The target was small ribosomal subunit protein bS6: MRTYEFVSIFNTKEDNYAVGLKAVKELLQKHGVEISSEEDMSDRQLAYPVKKEERGHYHLFVIKAAPESLVKIDEDLKLTPSVLKYLFVKQEK

The starting nanobody, numbered sequentially along its chain, was: QLQLVESGGGLVQAGGSMRLSCAASRNIISFMIGWHRQAPGKQRELVAKILISATHYADSVKGRFTISRDNTKNTVYLQMNSLKVEDTAVYYCAALDILTQPEYWGQGTQVTVSS

This is the structural model for those sequences.
Amino acid sequence: MRTYEFVSIFNTKEDNYAVGLKAVKELLQKHGVEISSEEDMSDRQLAYPVKKEERGHYHLFVIKAAPESLVKIDEDLKLTPSVLKYLFVKQEK
Amino acid sequence: QLQLVESGGGLVQAGGSMRLSCAASRNIISFMIGWHRQAPGKQRELVAKILISATHYADSVKGRFTISRDNTKNTVYLQMNSLKVEDTAVYYCAALDILTQPEYWGQGTQVTVSS
Repeated sequence: MRTYEFVSIFNTKEDNYAVGLKAVKELLQKHGVEISSEEDMSDRQLAYPVKKEERGHYHLFVIKAAPESLVKIDEDLKLTPSVLKYLFVKQEK
Repeated sequence: QLQLVESGGGLVQAGGSMRLSCAASRNIISFMIGWHRQAPGKQRELVAKILISATHYADSVKGRFTISRDNTKNTVYLQMNSLKVEDTAVYYCAALDILTQPEYWGQGTQVTVSS
């Protein structure tokens, strides 16, 4: 088990943040990921458009996960419509 | 492209304070910015990092160091208090673009803590 910072950026239109956040939490739970903390980092202007969106709703998770679980989570995230972009960063001690 | 320039390093007595600056060549809002350090003969290690307002510190510096940012100046700071001889290192600023994932590094600034 390793600690990761997991940044998710959601589509800001309609209820995509709420729906997407629920879907992301469900897929994390499905793969045995422990969420240590999370922070809503608000709707923000993107530095460049992502999937034709000029804004994104940022959310930060601090998670504990097995490295092999991240491969499976990555595949599920690619199939999650409300997620514009995401990144896992290993948290160093 | 993003260019990072560190400044503020130098010589300081143990127990003293010093503030490092990392000036970026453009807007850094979408970047995770970190300070790393490398002591002679040791591996480079994370000191602190910041994304927007979320911060993380290495255990060895918690309570003594504070990372902050000034978006109007595209600058990230590391306030170092209660400095110890073991804090002696070259300090590097690094930036990870969370949208496209390239990583950028500055040239480093020397911090020397004398007893």

All structures and binding outcomes were computed from modelled interfaces, and none was measured.

## Trial 1: S53A and D97I

Binder S53 in CDR2 grazed target E39 and M41, while D97 in CDR3 hydrogen-bonded to target Y48. With S53A and D97I, the design was a poorer predicted binder, and the starting sequence remained the parent. The variant could not be placed reliably, so its contacts offered no explanation.

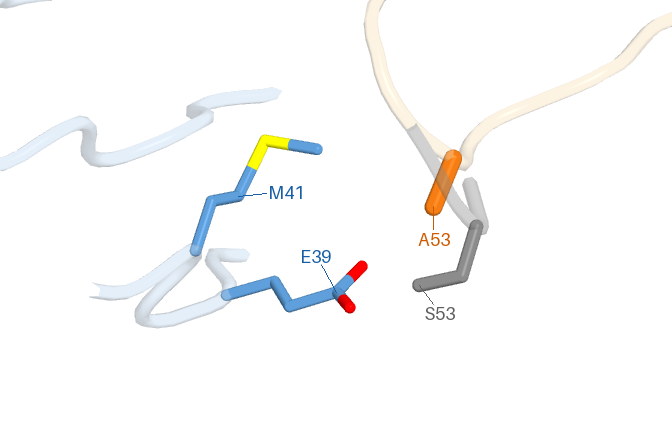
S53A beside target E39 and M41, with the old side chain gray, the new one orange and target residues blue. Throughout, dashed lines are the polar contacts of just the one model drawn; the description keeps to bonds found in a majority of the models.

## Trial 2: I29T and I52L

I29T altered a CDR1 residue without a steady partner, and I52L one that rested against target M41, R44 and Y58. The pair ranked worse and was discarded. Again the pose was uncertain, leaving the cause unresolved.

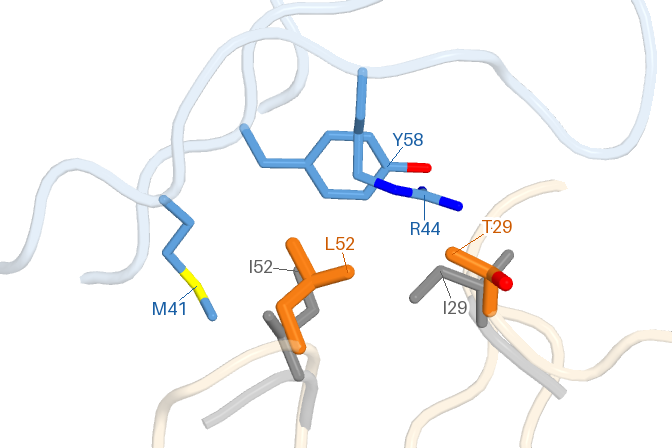
I52L and I29T with target M41, R44 and Y58.

## Trial 3: M32Y and A54Y

Tyrosines replaced binder M32, which contacted target V89, and A54, which scarcely reached target E39, M41 and L60. This design was predicted to bind far more tightly and became the parent. Both tyrosines hydrogen-bonded to target E5. Y32 also lay against target V7 and V89, while Y54 met target L60 and V62 and bonded to Q91. Binder S53 gained a hydrogen bond to target E39. The tyrosines probably suited these strands by covering hydrophobic residues while offering hydroxyls to the glutamate among them.

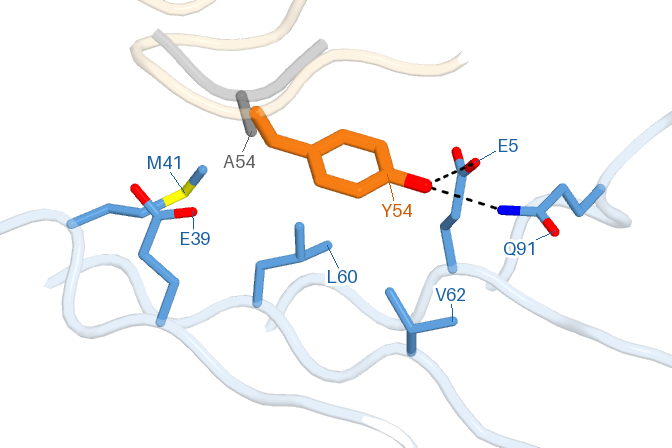
A54Y among target E5, L60, V62 and Q91.

## Trial 4: H56A and L99F

H56A removed a histidine hydrogen-bonded to target Q91 and the E92 backbone, and L99F enlarged a leucine touching target L46, Y48 and K85. The variant ranked far worse and was dropped. A56 had no lasting contact, and F99 reached target I9 and Y58 but lost the backbone hydrogen bond to target K85. The added packing apparently could not offset the missing bonds.

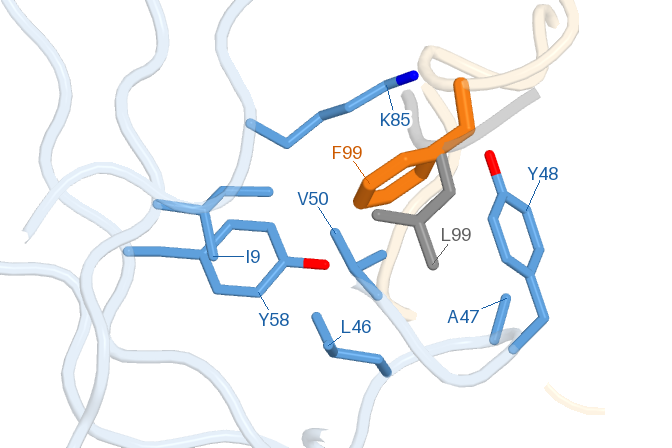
L99F with target I9, L46, Y48, Y58 and K85.

## Trial 5: T100R and P102E

Binder T100, which leaned on target Y48, became arginine, and P102, which had no steady partner, became glutamate. Together they were predicted to improve binding and were carried forward. R100 still met target Y48 and E102 remained free, so the contacts did not explain the gain.

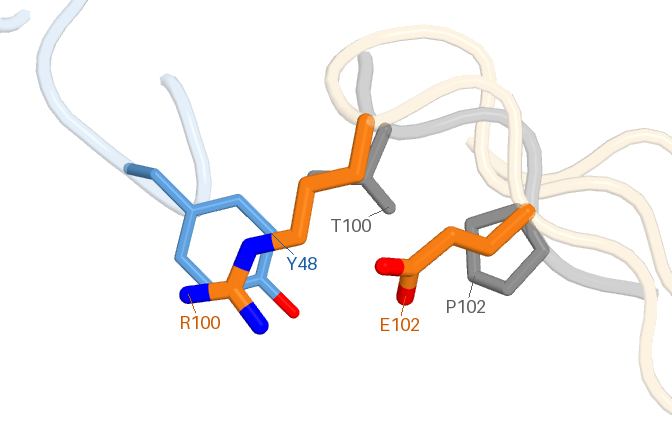
T100R and P102E with target Y48.

## Trial 6: L99I and Q101E

L99I reshaped the residue touching target L46, Y48 and K85, and Q101E charged the one beside target L87. The result was a better predicted binder and became the parent. I99 kept the backbone bond to target K85 and added contact with target V50, while E101 formed a salt bridge with that same lysine. Either closer packing or charge pairing could have helped.

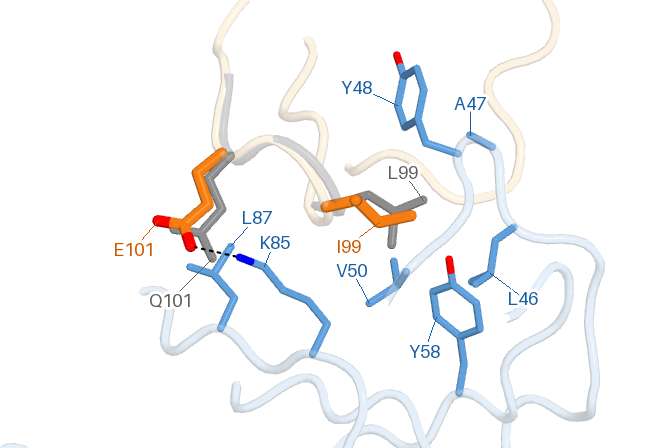
L99I and Q101E with target L46, Y48, V50, K85 and L87.

## Trial 7: Y54G and H56R

Y54G removed the ring bonded to target E5 and Q91, and H56R replaced the histidine engaging target Q91 and E92. Predicted to bind far more weakly, the design was set aside. G54 made no steady contact, and R56 lay along target Q91 and K93 without hydrogen bonds. The pose shifted and binder K49 lost its salt bridge to target E5, suggesting that the replaced pair had helped to seat CDR2.

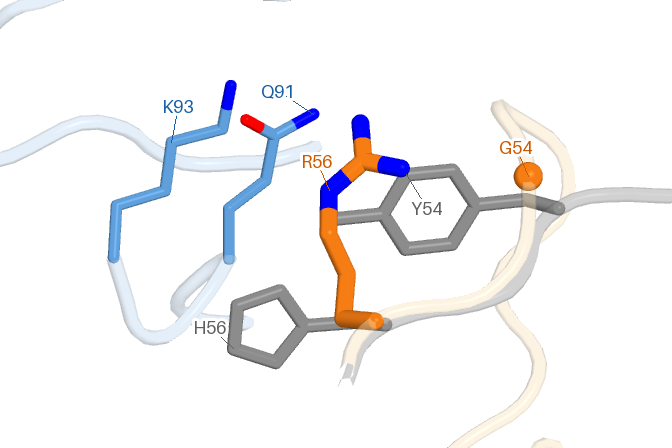
Y54G and H56R near target Q91 and K93, with the old binder laid onto the new pose.

## Trial 8: D97E and I99V

D97E lengthened the acid bonded to target Y48, and I99V shortened the residue against target L46, Y48 and V50. The variant ranked about the same, so the parent stood. E97 touched target A47 and Y48 without the hydrogen bond, while V99 retained target V50 and the backbone bond to K85. Both positions seemed to tolerate these conservative substitutions.

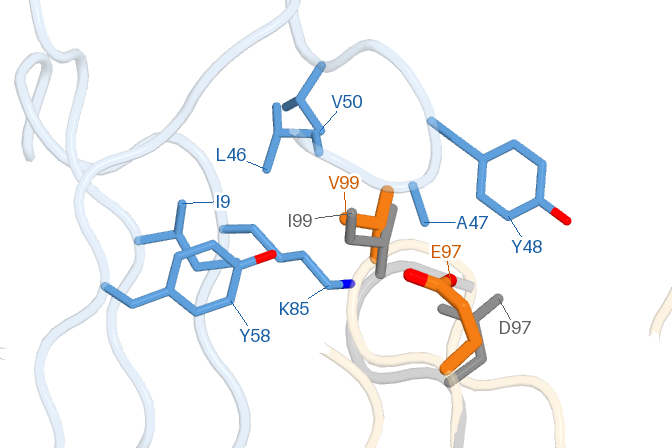
I99V and D97E with target L46, A47, Y48, V50 and K85.

## Trial 9: S53G and Y54L

Glycine replaced binder S53, bonded to target E39, and leucine replaced Y54, bonded to target E5 and Q91. This was a far poorer predicted binder and was not kept. G53 only brushed target M41, and L54 touched target E5 and L60 but missed V62. Neither made a hydrogen bond, suggesting that hydrophobic contact alone was insufficient here.

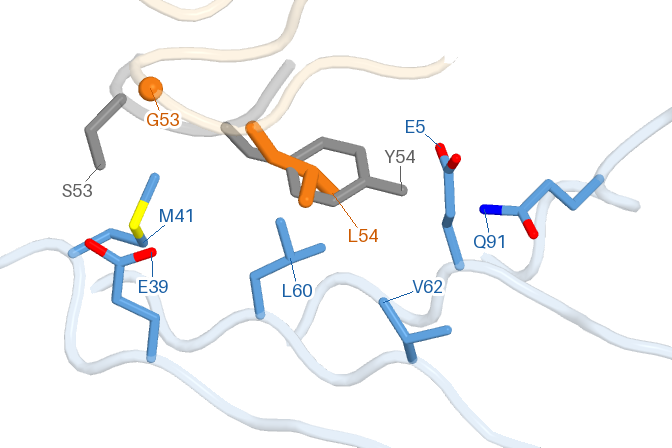
Y54L and S53G with target E5, E39, M41, L60, V62 and Q91.

## Trial 10: I99L and R100L

Leucines replaced binder I99, which met target L46, Y48, V50 and K85, and R100, which met target Y48. The substitutions were predicted to impair binding and were discarded. Both leucines kept those neighbours, but L99 lacked the backbone bond to target K85, and binder D97 no longer packed against target Y48. These losses or the missing positive charge may have been responsible.

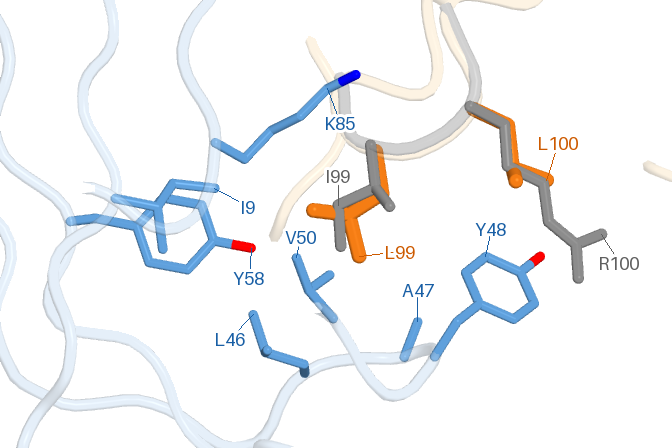
I99L and R100L with target L46, Y48, V50 and K85.

## Trial 11: S30I and Y32A

S30I enlarged a residue beside target Y58, and Y32A truncated the tyrosine engaging target E5 and V7. The design ranked far worse, leaving the parent unchanged. It adopted a different pose, with I30 against target V7 and L87 and A32 disengaged. The tyrosine may have oriented the binder, although the isoleucine could also have favored the new placement.

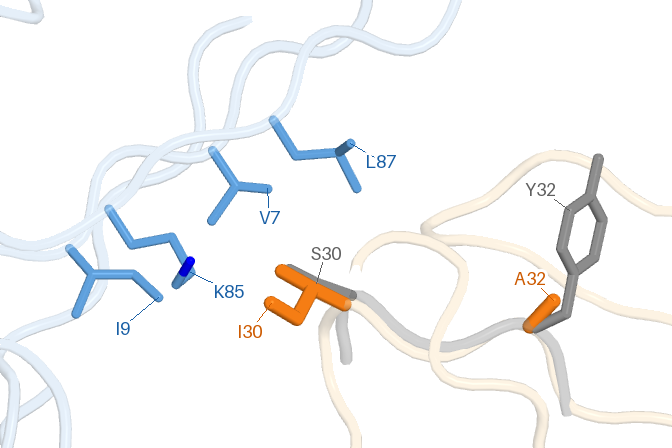
S30I and Y32A near target V7, I9, K85 and L87, with the old binder laid onto the new pose.

## Trial 12: S30D and I98V

Binder S30, next to target Y58, became aspartate, and I98, against target V7 and L87, became valine. Predicted binding was essentially unchanged, and the parent was retained. D30 only skimmed target Q45, A47 and Y58, whereas V98 kept both hydrophobic partners. The smaller side chain was apparently sufficient for that patch.

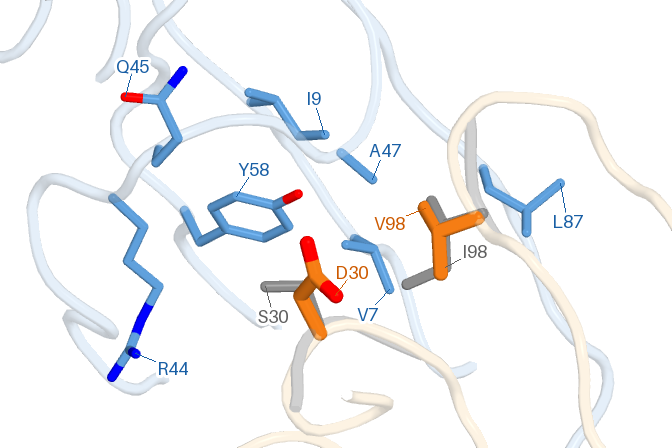
I98V and S30D with target V7, Q45, A47, Y58 and L87.

## Trial 13: I52L and R100E

I52L altered the residue against target M41, R44 and Y58, and R100E reversed the charge beside target Y48. The variant was expected to be a much weaker binder and was dropped. Both residues kept their partners, but binder L51 lost target M41 and binder D97 lost target Y48. Altered branching may have disturbed CDR2, or E100 may have unsettled an already acidic CDR3.

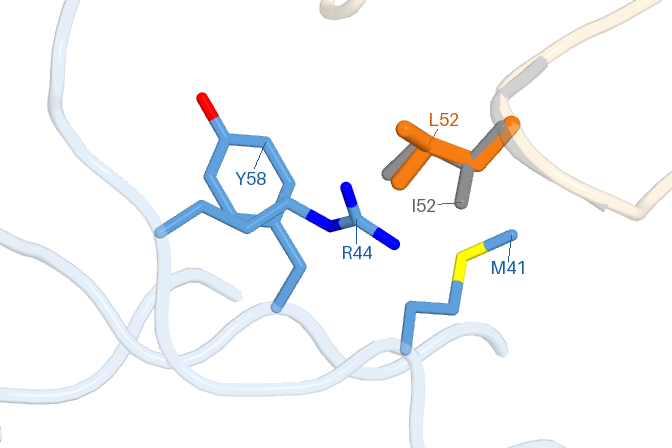
I52L with target M41, R44 and Y58.

## Trial 14: F31E and Y32N

F31E replaced a ring that grazed target A47 and Y48, and Y32N one that engaged target E5 and V7. The pair ranked worse and was not adopted. E31 hardly reached target A47, and N32 made only glancing contact with target E5 and V89. Although polar, asparagine was probably too short to stand in for tyrosine.

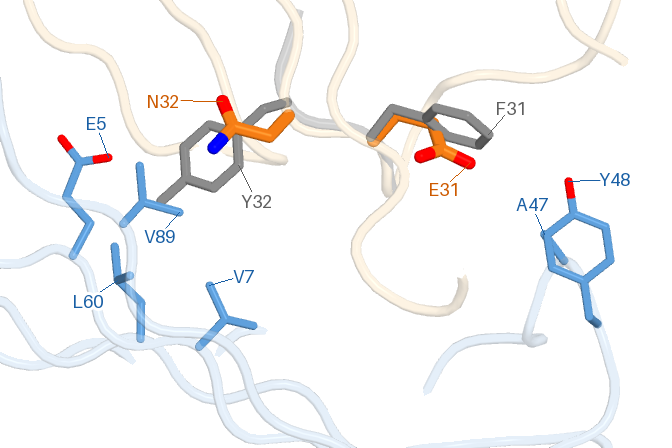
Y32N and F31E with target E5, V7, A47, Y48 and V89.

## Trial 15: H56Y and A58K

Tyrosine replaced binder H56, bonded to target Q91 and E92, and lysine replaced A58, at the fringe of target K93. The design was a comparable predicted binder and did not displace the parent. Y56 lost the hydrogen bond to target Q91 but lay against Q91 and E92 and still bonded to the E92 backbone. Binder K58 remained peripheral. Another polar ring thus seemed acceptable at position 56.

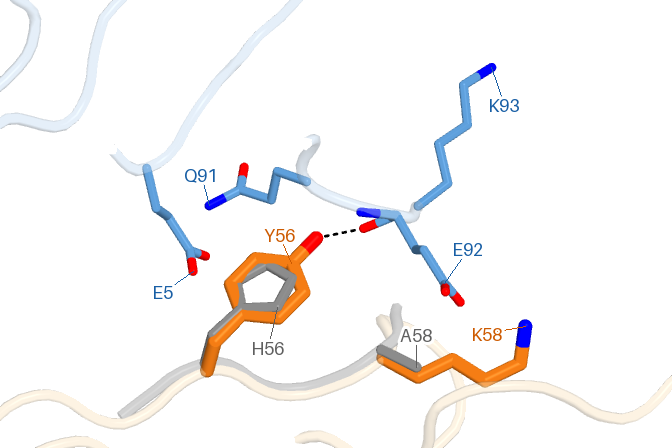
H56Y and A58K with target E5, Q91, E92 and K93.

## Trial 16: H56R and I99L

H56R changed the histidine bonded to target Q91 and E92, and I99L the isoleucine against target L46, Y48 and V50. The variant was predicted to bind more weakly and was discarded. R56 formed a salt bridge with target E92, but neither it nor binder Y54 hydrogen-bonded to target Q91. L99 kept its backbone bond but lost target V50. These losses may have outweighed the new charge pairing.

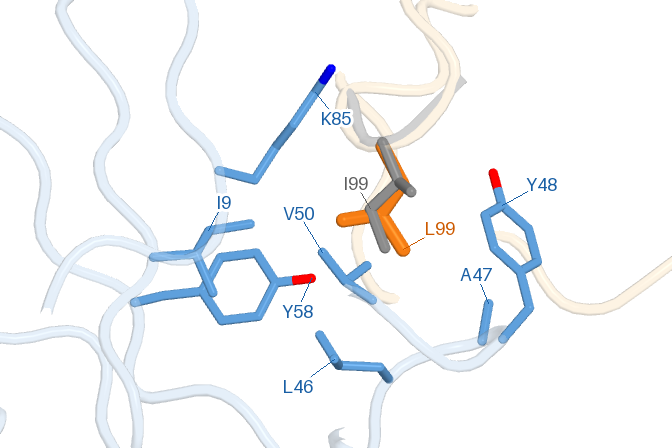
I99L with target L46, Y48, V50 and K85.

## Trial 17: Y54A and R100E

Y54A removed the ring spanning target E5, L60, V62 and Q91, and R100E replaced the arginine on target Y48. The combination was predicted to impair binding severely and was rejected. A54 scarcely reached target E39, M41 and L60, while E100 still met target Y48. Loss of the tyrosine was a likely cause, though the charge reversal may have contributed.

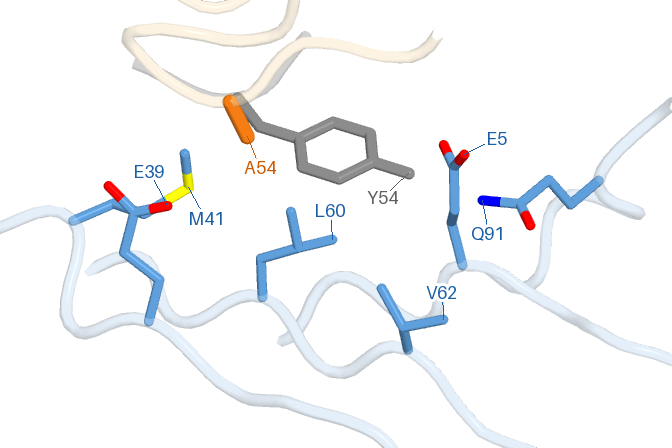
Y54A with target E5, E39, M41, L60, V62 and Q91.

## Trial 18: K49E and D97K

Charges were reversed at binder K49, salt-bridged to target E5, and D97, hydrogen-bonded to target Y48. The design ranked far worse and was abandoned. No dependable pose emerged, so repulsion between binder E49 and target E5 remained only a plausible explanation.

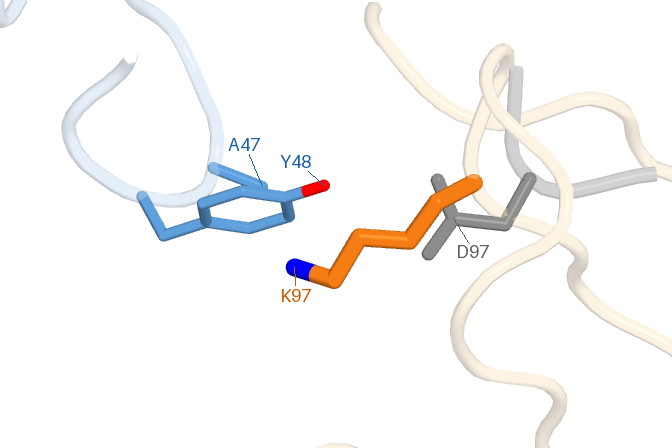
D97K with target A47 and Y48.

## Trial 19: R26W and E101V

R26W replaced an arginine hydrogen-bonded to target Y48, and E101V a glutamate that paired with target K85 and touched L87. The variant was predicted to bind about as tightly as the parent, which was kept. W26 had no steady partner, and V101 retained only target L87. Both polar contacts therefore appeared dispensable, hinting that I99 mattered more than E101 in trial 6.

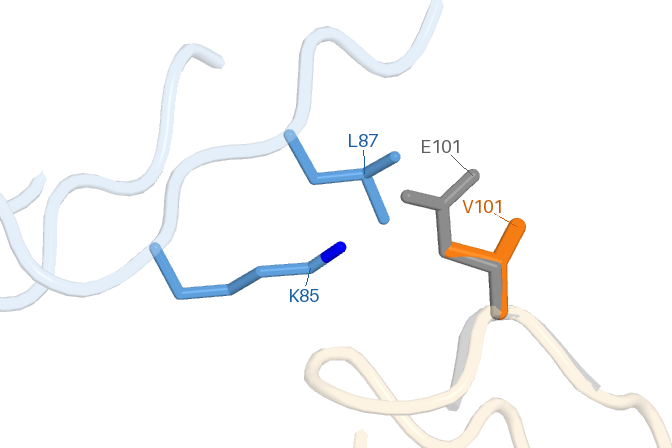
E101V with target K85 and L87.

## The final design

The best design came from trial 6 and was a far better predicted binder than the start. It carried M32Y, A54Y, L99I, T100R, Q101E and P102E: QLQLVESGGGLVQAGGSMRLSCAASRNIISFYIGWHRQAPGKQRELVAKILISYTHYADSVKGRFTISRDNTKNTVYLQMNSLKVEDTAVYYCAALDIIREEEYWGQGTQVTVSS

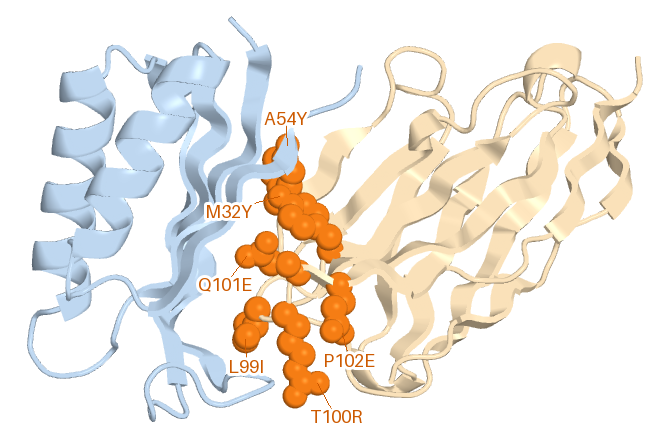
The final complex, with the target pale blue, the binder pale orange and side chains that differ from the start as orange spheres.

Because substitutions came in pairs, preferences at single positions were inferred. The predictions most clearly favored tyrosines at binder positions 32 and 54, covering target V7, L60 and V62 and joining binder K49 around target E5. Every variant that shrank either tyrosine ranked worse. Nearby, they favored keeping binder I52 against target M41, R44 and Y58, S53 within reach of target E39, and a polar ring, histidine or tyrosine, at position 56 beside target Q91 and E92.

In CDR3, the predictions favored the beta-branched residues isoleucine or valine at 98 and 99, with the backbone of 99 bonded to target K85, and an acid at 97 and arginine at 100 beside target Y48. Binder positions 26, 58 and 101 appeared permissive. The predictions argued against charge reversals at 49, 97 and 100, leucine at 52, leucine or phenylalanine at 99, and alanine or arginine at 56.